Design review of a minibinder against a transketolase C-terminal domain-containing protein

The target was a transketolase C-terminal domain-containing protein from Bacillaceae.

Target sequence: MQLNDINLENHNYTLQKKYEEIKQNEARFDTYRTEDAEYFVVAYGTVSRICKNVIDAARKQGIKVGMIRPITLWPFPEQPFVEYRELAKSFLTVEMNTGQMVEDVRLAVNGRAPVSFFGRTGGVIPSQSEILEAIINLAGGEQ

Starting binder sequence: DKIYANYDFIIIYLKKRGVYIYYDIKKYKKPYTKVYDKDGYLVAIVARKSDTEFVFTIFDKDGNITAVYEIDVNDYAQ

Folding the sequences together gives this model.
Amino acid sequence: MQLNDINLENHNYTLQKKYEEIKQNEARFDTYRTEDAEYFVVAYGTVSRICKNVIDAARKQGIKVGMIRPITLWPFPEQPFVEYRELAKSFLTVEMNTGQMVEDVRLAVNGRAPVSFFGRTGGVIPSQSEILEAIINLAGGEQ
Amino acid sequence: DKIYANYDFIIIYLKKRGVYIYYDIKKYKKPYTKVYDKDGYLVAIVARKSDTEFVFTIFDKDGNITAVYEIDVNDYAQ
């Protein structure tokens, strides 16, 4: 079927709008202790389960840290980052790779706050002590 | 675990690791102090919140948190 340029362009906009609605409806995330947070850990999968205990420990030290946990990485859930980027002092991604999700977080934060990365490779899970040290450094406490 | 504290020092006996932490309150003035065992494994991070309030985060040799002690020396030195 052959369409003229105007009809083809309008059809493409209709398809694009439909795809964007599907993408936004499929983006999923949850949060942990973000309501009063100044610092945000971003983690998914196995790593995110470890981070909850570390956040609790860091909060006992007086660091107002919470977690954003993407459930889907495509589509990436940009909404919590758009919401928190004006309030956050910093974001820290914790990953089991060389930095994949950190790029999506940086795009969503759009330069409104610093975004840092901590990662381990080769199937190595970041330890709770390593994550706590990273959170302490994020808050400016390492000396 | 067993905790002893006064205005000069805090001692924690870590039963599972078989080691003591000795934290000299008058000597260690940094906001955070890392405590290592004789083999170089991190045992604790000590957060100094004030001259009397401290938080000890305790690790096993794999780096898992095993305890968090919030210590106010005023509660111990009575």
């Amino acid at each position: 079927m052959q369409l003229n340029d105007i009809n083809l362009e309008n059809h493409n906009y209709t398809l694009q709008k439909k795809y964007e609605e599907i993408k936004q409806n499929e983006a999923r995330f949850d949060t942990y202790r973000t309501e009063d947070a100044e610092y945000f850990v971003v983690a998914y999968g196995t790593v995110s389960r470890i981070c909850k205990n570390v956040i609790d420990a860091a909060r006992k030290q007086g660091i107002k840290v919470g977690m954003i946990r993407p459930i889907t990485l495509w589509p990436f859930p940009e909404q919590p980052f758009v919401e928190y980027r004006e309030l956050a002092k910093s974001f820290l991604t914790v990953e089991m790779n060389t930095g994949q999700m950190v790029e999506d977080v940086r795009l969503a934060v759009n330069g409104r706050a610093p975004v840092s990365f901590f990662g381990r490779t080769g199937g190595v899970i970041p330890s709770q002590s390593e994550i706590l040290e990273a959170i302490i450094n994020l808050a400016g406490g390492e000396q | 675990d067993k905790i002893y504290a006064n205005y000069d020092f805090i001692i924690i006996y870590l039963k599972k690791r078989g080691v003591y932490i000795y934290y000299d309150i008058k000597k260690y003035k940094k906001p955070y102090t890392k405590v290592y065992d004789k083999d170089g494994y991190l045992v604790a991070i000590v957060a100094r919140k004030s001259d009397t309030e401290f938080v000890f985060t305790i690790f096993d040799k794999d780096g898992n948190i095993t305890a968090v002690y919030e210590i106010d020396v005023n509660d111990y030195a009575q």

All structures and binding effects described here were computed, and none was measured.

The first candidate carried Pro31→Arg, in a binder loop where the proline only grazed target Gln143. Predicted affinity rose, and this became the current lead. The arginine packed against Gln143, probably because its longer side chain reached the target's terminal residue more easily.

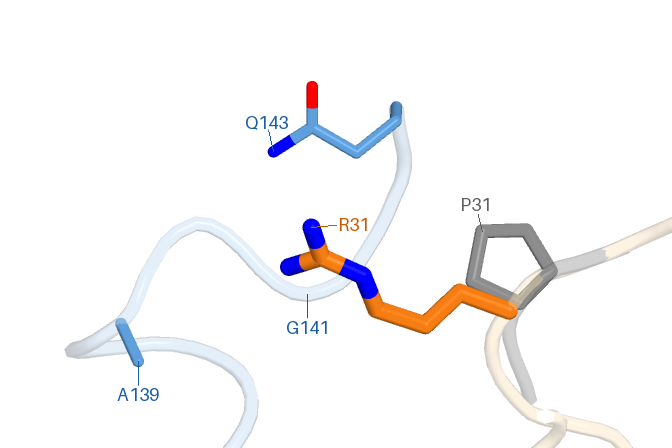
Pro31→Arg near target Ala139, Gly141 and Gln143, with the old side chain gray, the new one orange and target residues blue. The close-ups each come from a single predicted structure, whose polar contacts are dashed; the text counts only contacts that most of the models share.

Tyr28→Asn changed a loop residue with no lasting target contact. The modelled interaction was about as strong as before, and the mutation was set aside. The asparagine did not engage the target either.

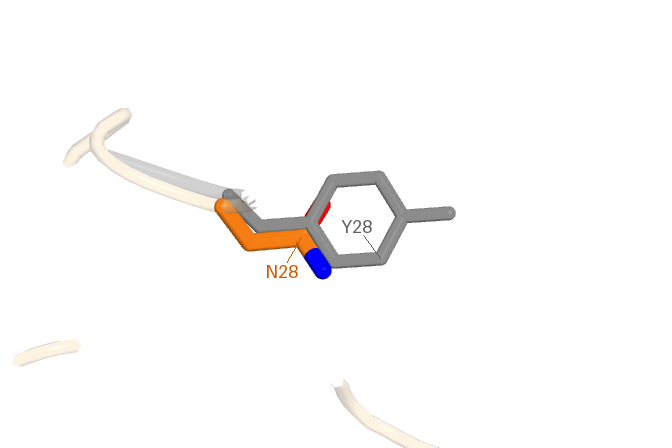
Tyr28→Asn, with no target residue close enough to show.

Val68→Trp enlarged a strand residue that rested against target Lys60. Predicted affinity fell, so valine stayed. The tryptophan touched target Ala57 and Lys60, and binder Glu70 gained a salt bridge to Lys60. These gains did not explain the loss, although the bulky ring may have been awkward to fit against the target helix.

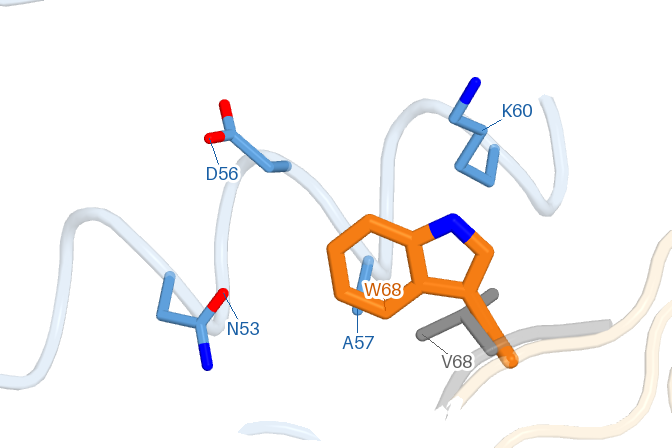
Val68→Trp beside target Asn53, Asp56, Ala57 and Lys60.

Arg31→His/Phe59→Trp/Gly63→Lys came next. Arg31 had packed against target Gln143 and Phe59 against target Ser129, while Gly63 made backbone-to-backbone hydrogen bonds with target Gln128 and Ser129. The modelled interaction became far weaker, and the candidate was dropped. It could not be placed on the target with confidence. Crowding near Ser129 was plausible, but no single mutation could be blamed.

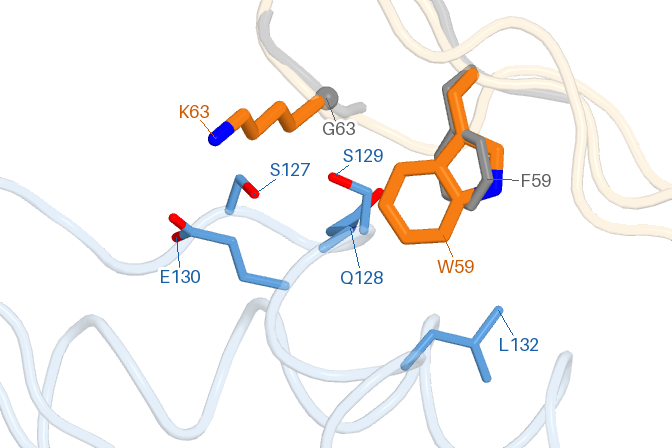
Gly63→Lys and Phe59→Trp overlaid on the earlier pose, near target Ser127, Gln128, Ser129, Glu130 and Leu132.

Phe59→Leu removed the aromatic ring that lay against target Ser129. Predicted affinity declined, and phenylalanine was retained. Leucine still touched Ser129 from the same strand, but perhaps covered the surface less well than the broad ring.

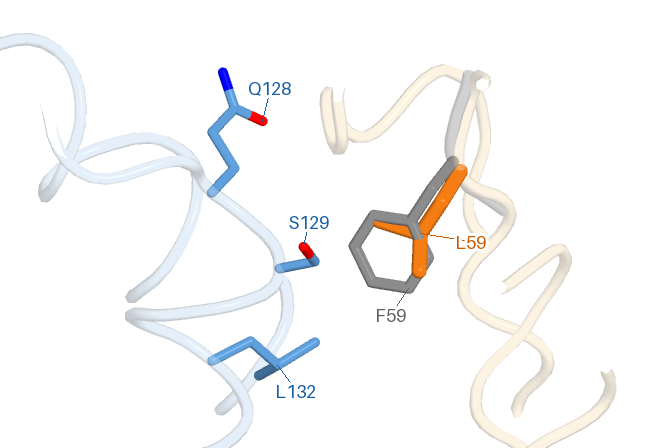
Phe59→Leu beside target Gln128, Ser129 and Leu132.

Gly63→Thr added a side chain to the loop residue whose backbone bonded to target Gln128 and Ser129. The modelled interaction weakened, so glycine stayed. Threonine kept the Ser129 bond and gained one to target Ser127, but the Gln128 bond disappeared, as did the packing of binder Lys34 against target Glu133. The loop probably relied on glycine's small size and flexibility to meet the start of this helix.

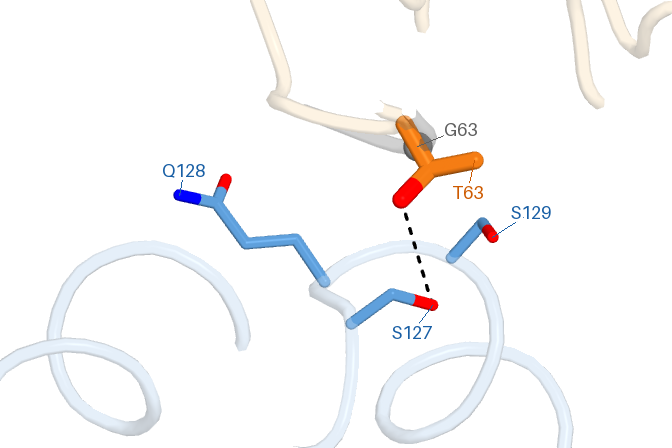
Gly63→Thr beside target Ser127, Gln128 and Ser129.

Ala47→Asn altered a small strand residue in contact with target Gln61. Predicted affinity dropped, and the mutation was discarded. Asparagine hydrogen-bonded to both the side chain and backbone of Gln61, but binder Ile45 lost contact with target Leu132, and binder Lys49 lost its bond to the backbone of target Lys60. The new bonds apparently came at the expense of the surrounding fit.

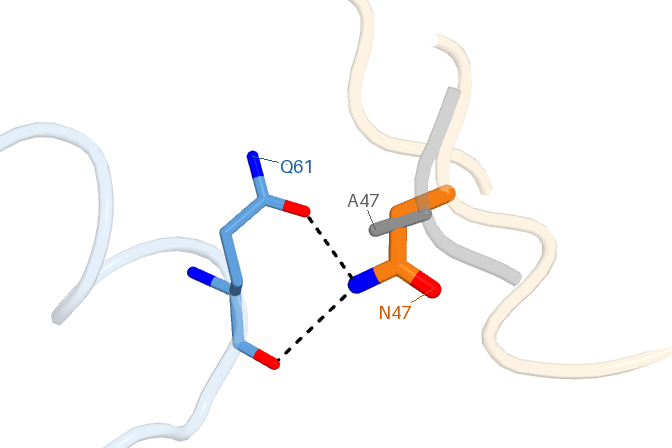
Ala47→Asn beside target Gln61.

Thr57→Val replaced a hydroxyl with a methyl group on a strand residue that hydrogen-bonded to target Gln61 and touched target Leu132. The modelled interaction strengthened, making this the current lead. Valine packed against target Ala57, Gln61 and Leu132. Binder Ile45 and Val55 gained backbone hydrogen bonds to Gln61, and binder Lys30 met target Gln143. A nonpolar group likely suited this patch between helices, while freeing Gln61 to bond with the binder's backbone.

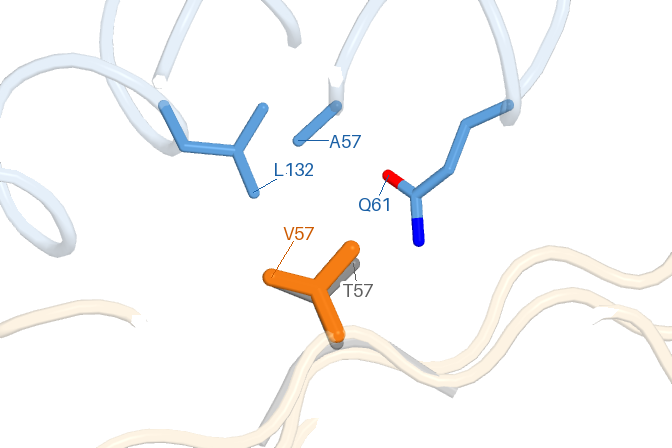
Thr57→Val among target Ala57, Gln61 and Leu132.

Lys34→Val/Ile45→Gly/Ile65→Gln followed. Lys34 had formed a salt bridge with target Glu133, Ile45 had packed against target Leu132 and Ile136, and Ile65 against target Val54 and Gln128. Predicted affinity fell sharply, and the current lead stood. No reliable binding arrangement emerged. Removing charge pairing and hydrophobic packing together was the likely cause, though their shares could not be separated.

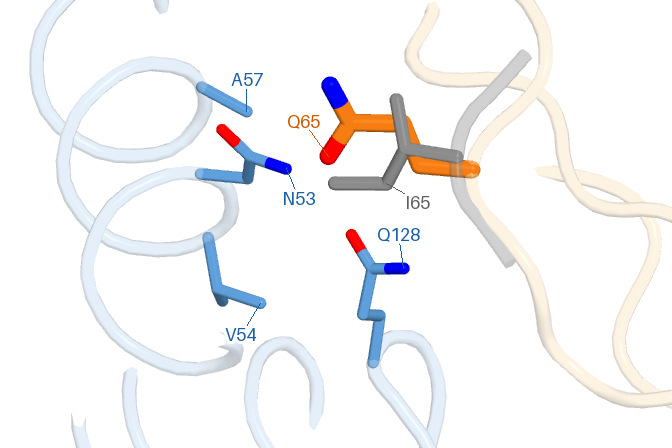
Ile65→Gln near target Asn53, Val54, Ala57 and Gln128.

Asn64→Arg lengthened a loop residue that brushed target Gln128. Predicted affinity hardly moved, and the candidate was not adopted. Arginine made similarly marginal contact.

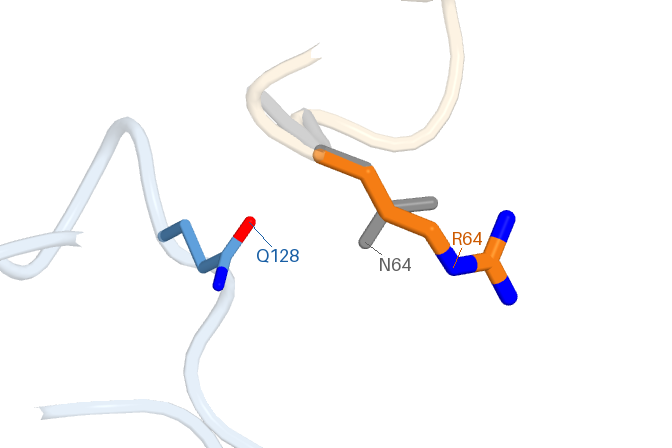
Asn64→Arg near target Gln128.

Lys34→Arg/Ile45→Thr/Asp62→Ser changed the partner of target Glu133, the residue against target Leu132 and Ile136, and a loop residue skimming target Ser127. The modelled interaction held level, and none was kept. Arginine preserved the salt bridge and hydrogen-bonded to target Asn137. Threonine traded Leu132 packing for a side-chain bond to target Gln61, while serine remained peripheral. Binder Tyr32 also gained contacts with target Ile63 and the Gln61 backbone, and binder Leu42 with Glu133. Gains and losses may have cancelled.

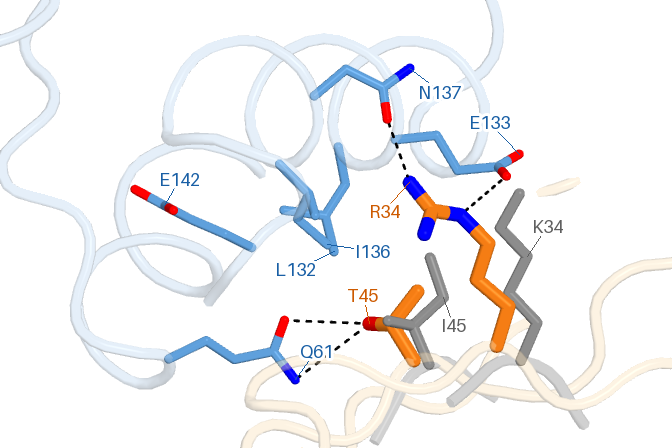
Ile45→Thr and Lys34→Arg near target Gln61, Leu132, Glu133, Ile136 and Asn137.

Phe9→Val/Tyr28→Asn/Asn64→Arg involved residues without steady target contacts, apart from the light touch of Asn64 on target Gln128. Predicted affinity rose, and all three entered the current lead. The new residues were no more engaged, so contacts did not explain the gain. The loop mutations had each been neutral on an earlier lead, but Phe9→Val was not tested alone, and the credit belonged to the combination.

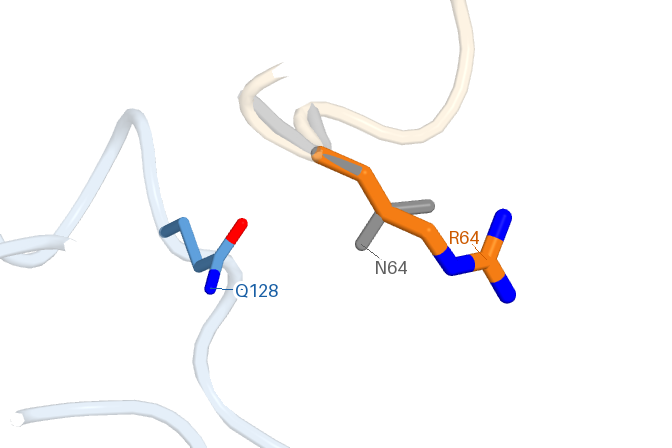
Asn64→Arg in the combined candidate, near target Gln128.

In Asn6→Thr/Lys49→Leu/Ala67→Asn, only Lys49 had engaged the target, bonding to its Lys60 backbone and resting against its Gln61. Predicted affinity was essentially unchanged, and the current lead remained. Leucine kept the packing without the bond, and binder Tyr32 lost contact with target Gly141. This suggested that the Lys49 bond was dispensable in this setting.

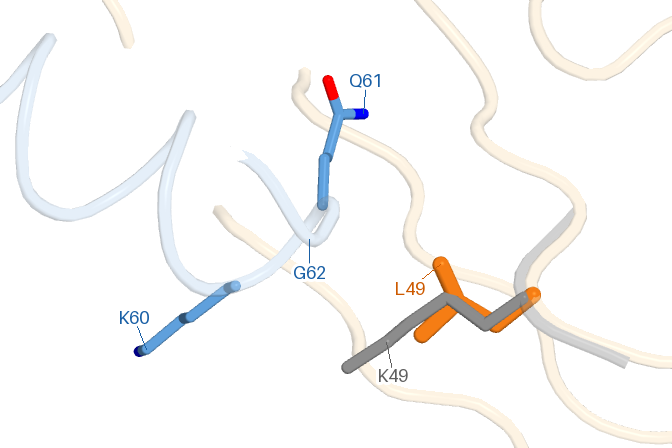
Lys49→Leu beside target Lys60, Gln61 and Gly62.

Ala77→Leu enlarged a loop residue near the binder's C-terminus that had no persistent target partner. The modelled interaction stayed much the same, and alanine was kept. Leucine found no partner either.

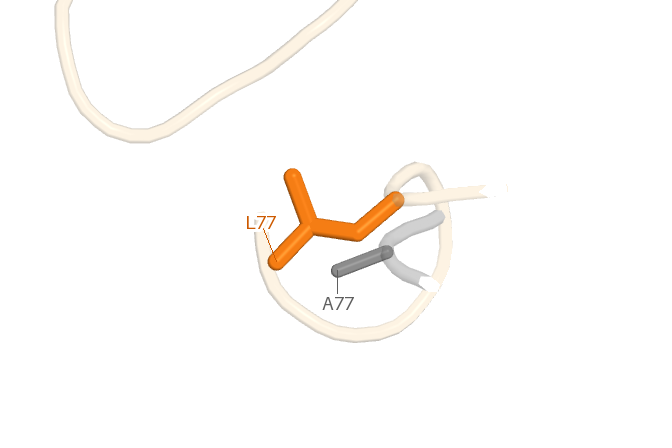
Ala77→Leu, with no target residue near enough to draw.

Lys30→Val/Lys34→Arg/Glu70→Pro changed residues that respectively grazed target Gln143, paired with target Glu133 and leaned on target Lys60. The modelled interaction weakened greatly, and the candidate was rejected. Val30 and Pro70 made no steady target contact, while Arg34 kept the salt bridge and binder Ile45 gained contact with Glu133. Proline, which lacks the backbone hydrogen used in strand pairing, was a plausible cause, but its effect was not isolated.

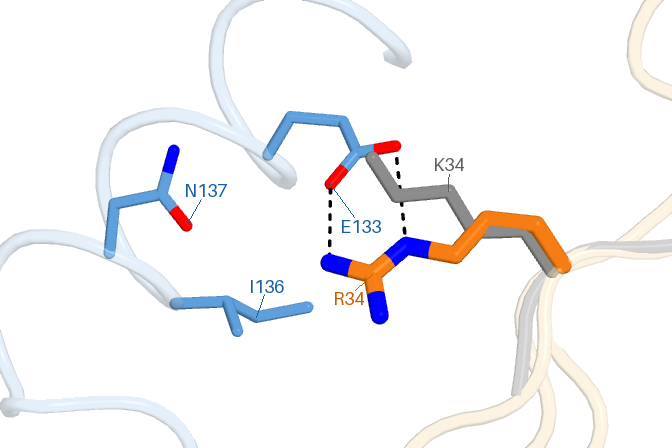
Lys34→Arg beside target Glu133, Ile136 and Asn137.

Val57→Gly removed the binder side chain lying among target Ala57, Gln61 and Leu132. Predicted affinity fell steeply, so valine stayed. Glycine scarcely reached Gln61, although binder Phe59 now touched Leu132 and binder Tyr32 bonded to the Gln61 backbone. The mutation probably left a cavity and may also have loosened the strand.

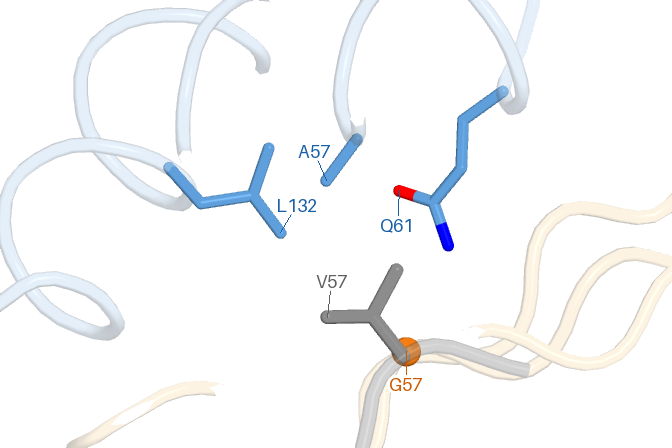
Val57→Gly among target Ala57, Gln61 and Leu132.

Val57→Thr restored the original binder residue at that same patch. The modelled interaction grew weaker, and valine was again retained. Threonine hydrogen-bonded to target Gln61 and touched target Leu132, but lost target Ala57. Gln61 also lost its bonds to the backbones of binder Ile45 and Val55 and its packing with binder Tyr32. This supported the idea that the hydroxyl diverted Gln61 from a more favorable arrangement.

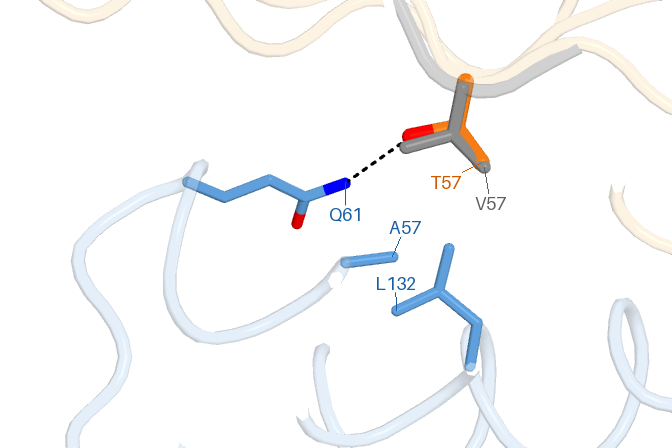
Val57→Thr among target Ala57, Gln61 and Leu132.

Asn6→Thr altered a strand residue with no stable target contact. Predicted affinity held steady, and the mutation was not kept. Threonine likewise stayed out of the interface.

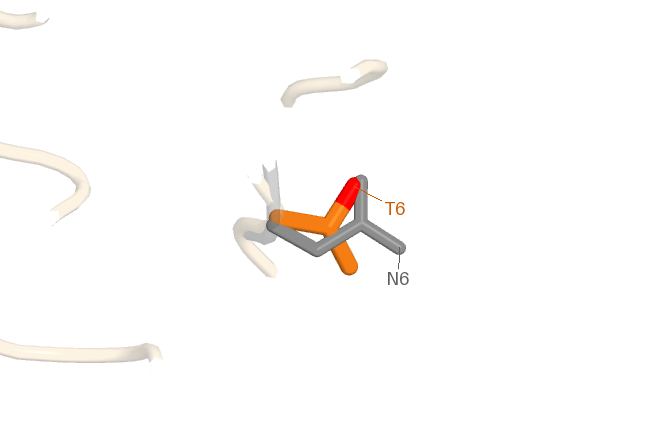
Asn6→Thr, with no target residue within drawing range.

The best design overall carried Phe9→Val/Tyr28→Asn/Pro31→Arg/Thr57→Val/Asn64→Arg. Its predicted affinity was far above that of the starting binder, and its interface was modelled with confidence.

Final binder sequence: DKIYANYDVIIIYLKKRGVYIYYDIKKNKKRYTKVYDKDGYLVAIVARKSDTEFVFVIFDKDGRITAVYEIDVNDYAQ

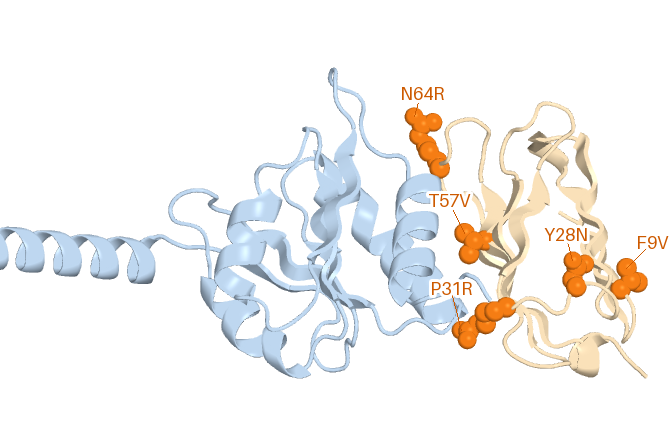
The final complex, with the target pale blue, the binder pale orange and side chains that differ from the start as orange spheres.

The predictions favored a largely nonpolar binder sheet against the target helices bearing Ala57, Gln61, Leu132 and Ile136. The clearest preference was valine at binder position 57, which left target Gln61 bonded to the backbones of binder Ile45 and Val55. Small side chains were favored at binder positions 47 and 68, phenylalanine over leucine at 59, glycine at 63 for the backbone bonds to target Gln128 and Ser129, and arginine over proline at 31. Binder Tyr32, Ile45 and Ile65 supplied further packing, and a positive residue at 34 paired with target Glu133, though none of these was tested alone. The combination of binder Val9, Asn28 and Arg64 helped for reasons the contacts did not reveal.

The predictions disfavored a hydroxyl or a gap at binder position 57, and extra contacts that disturbed the neighboring fit. On the less direct evidence of combined mutations, they also argued against proline at strand position 70 and against removing the salt bridge and hydrophobic packing together.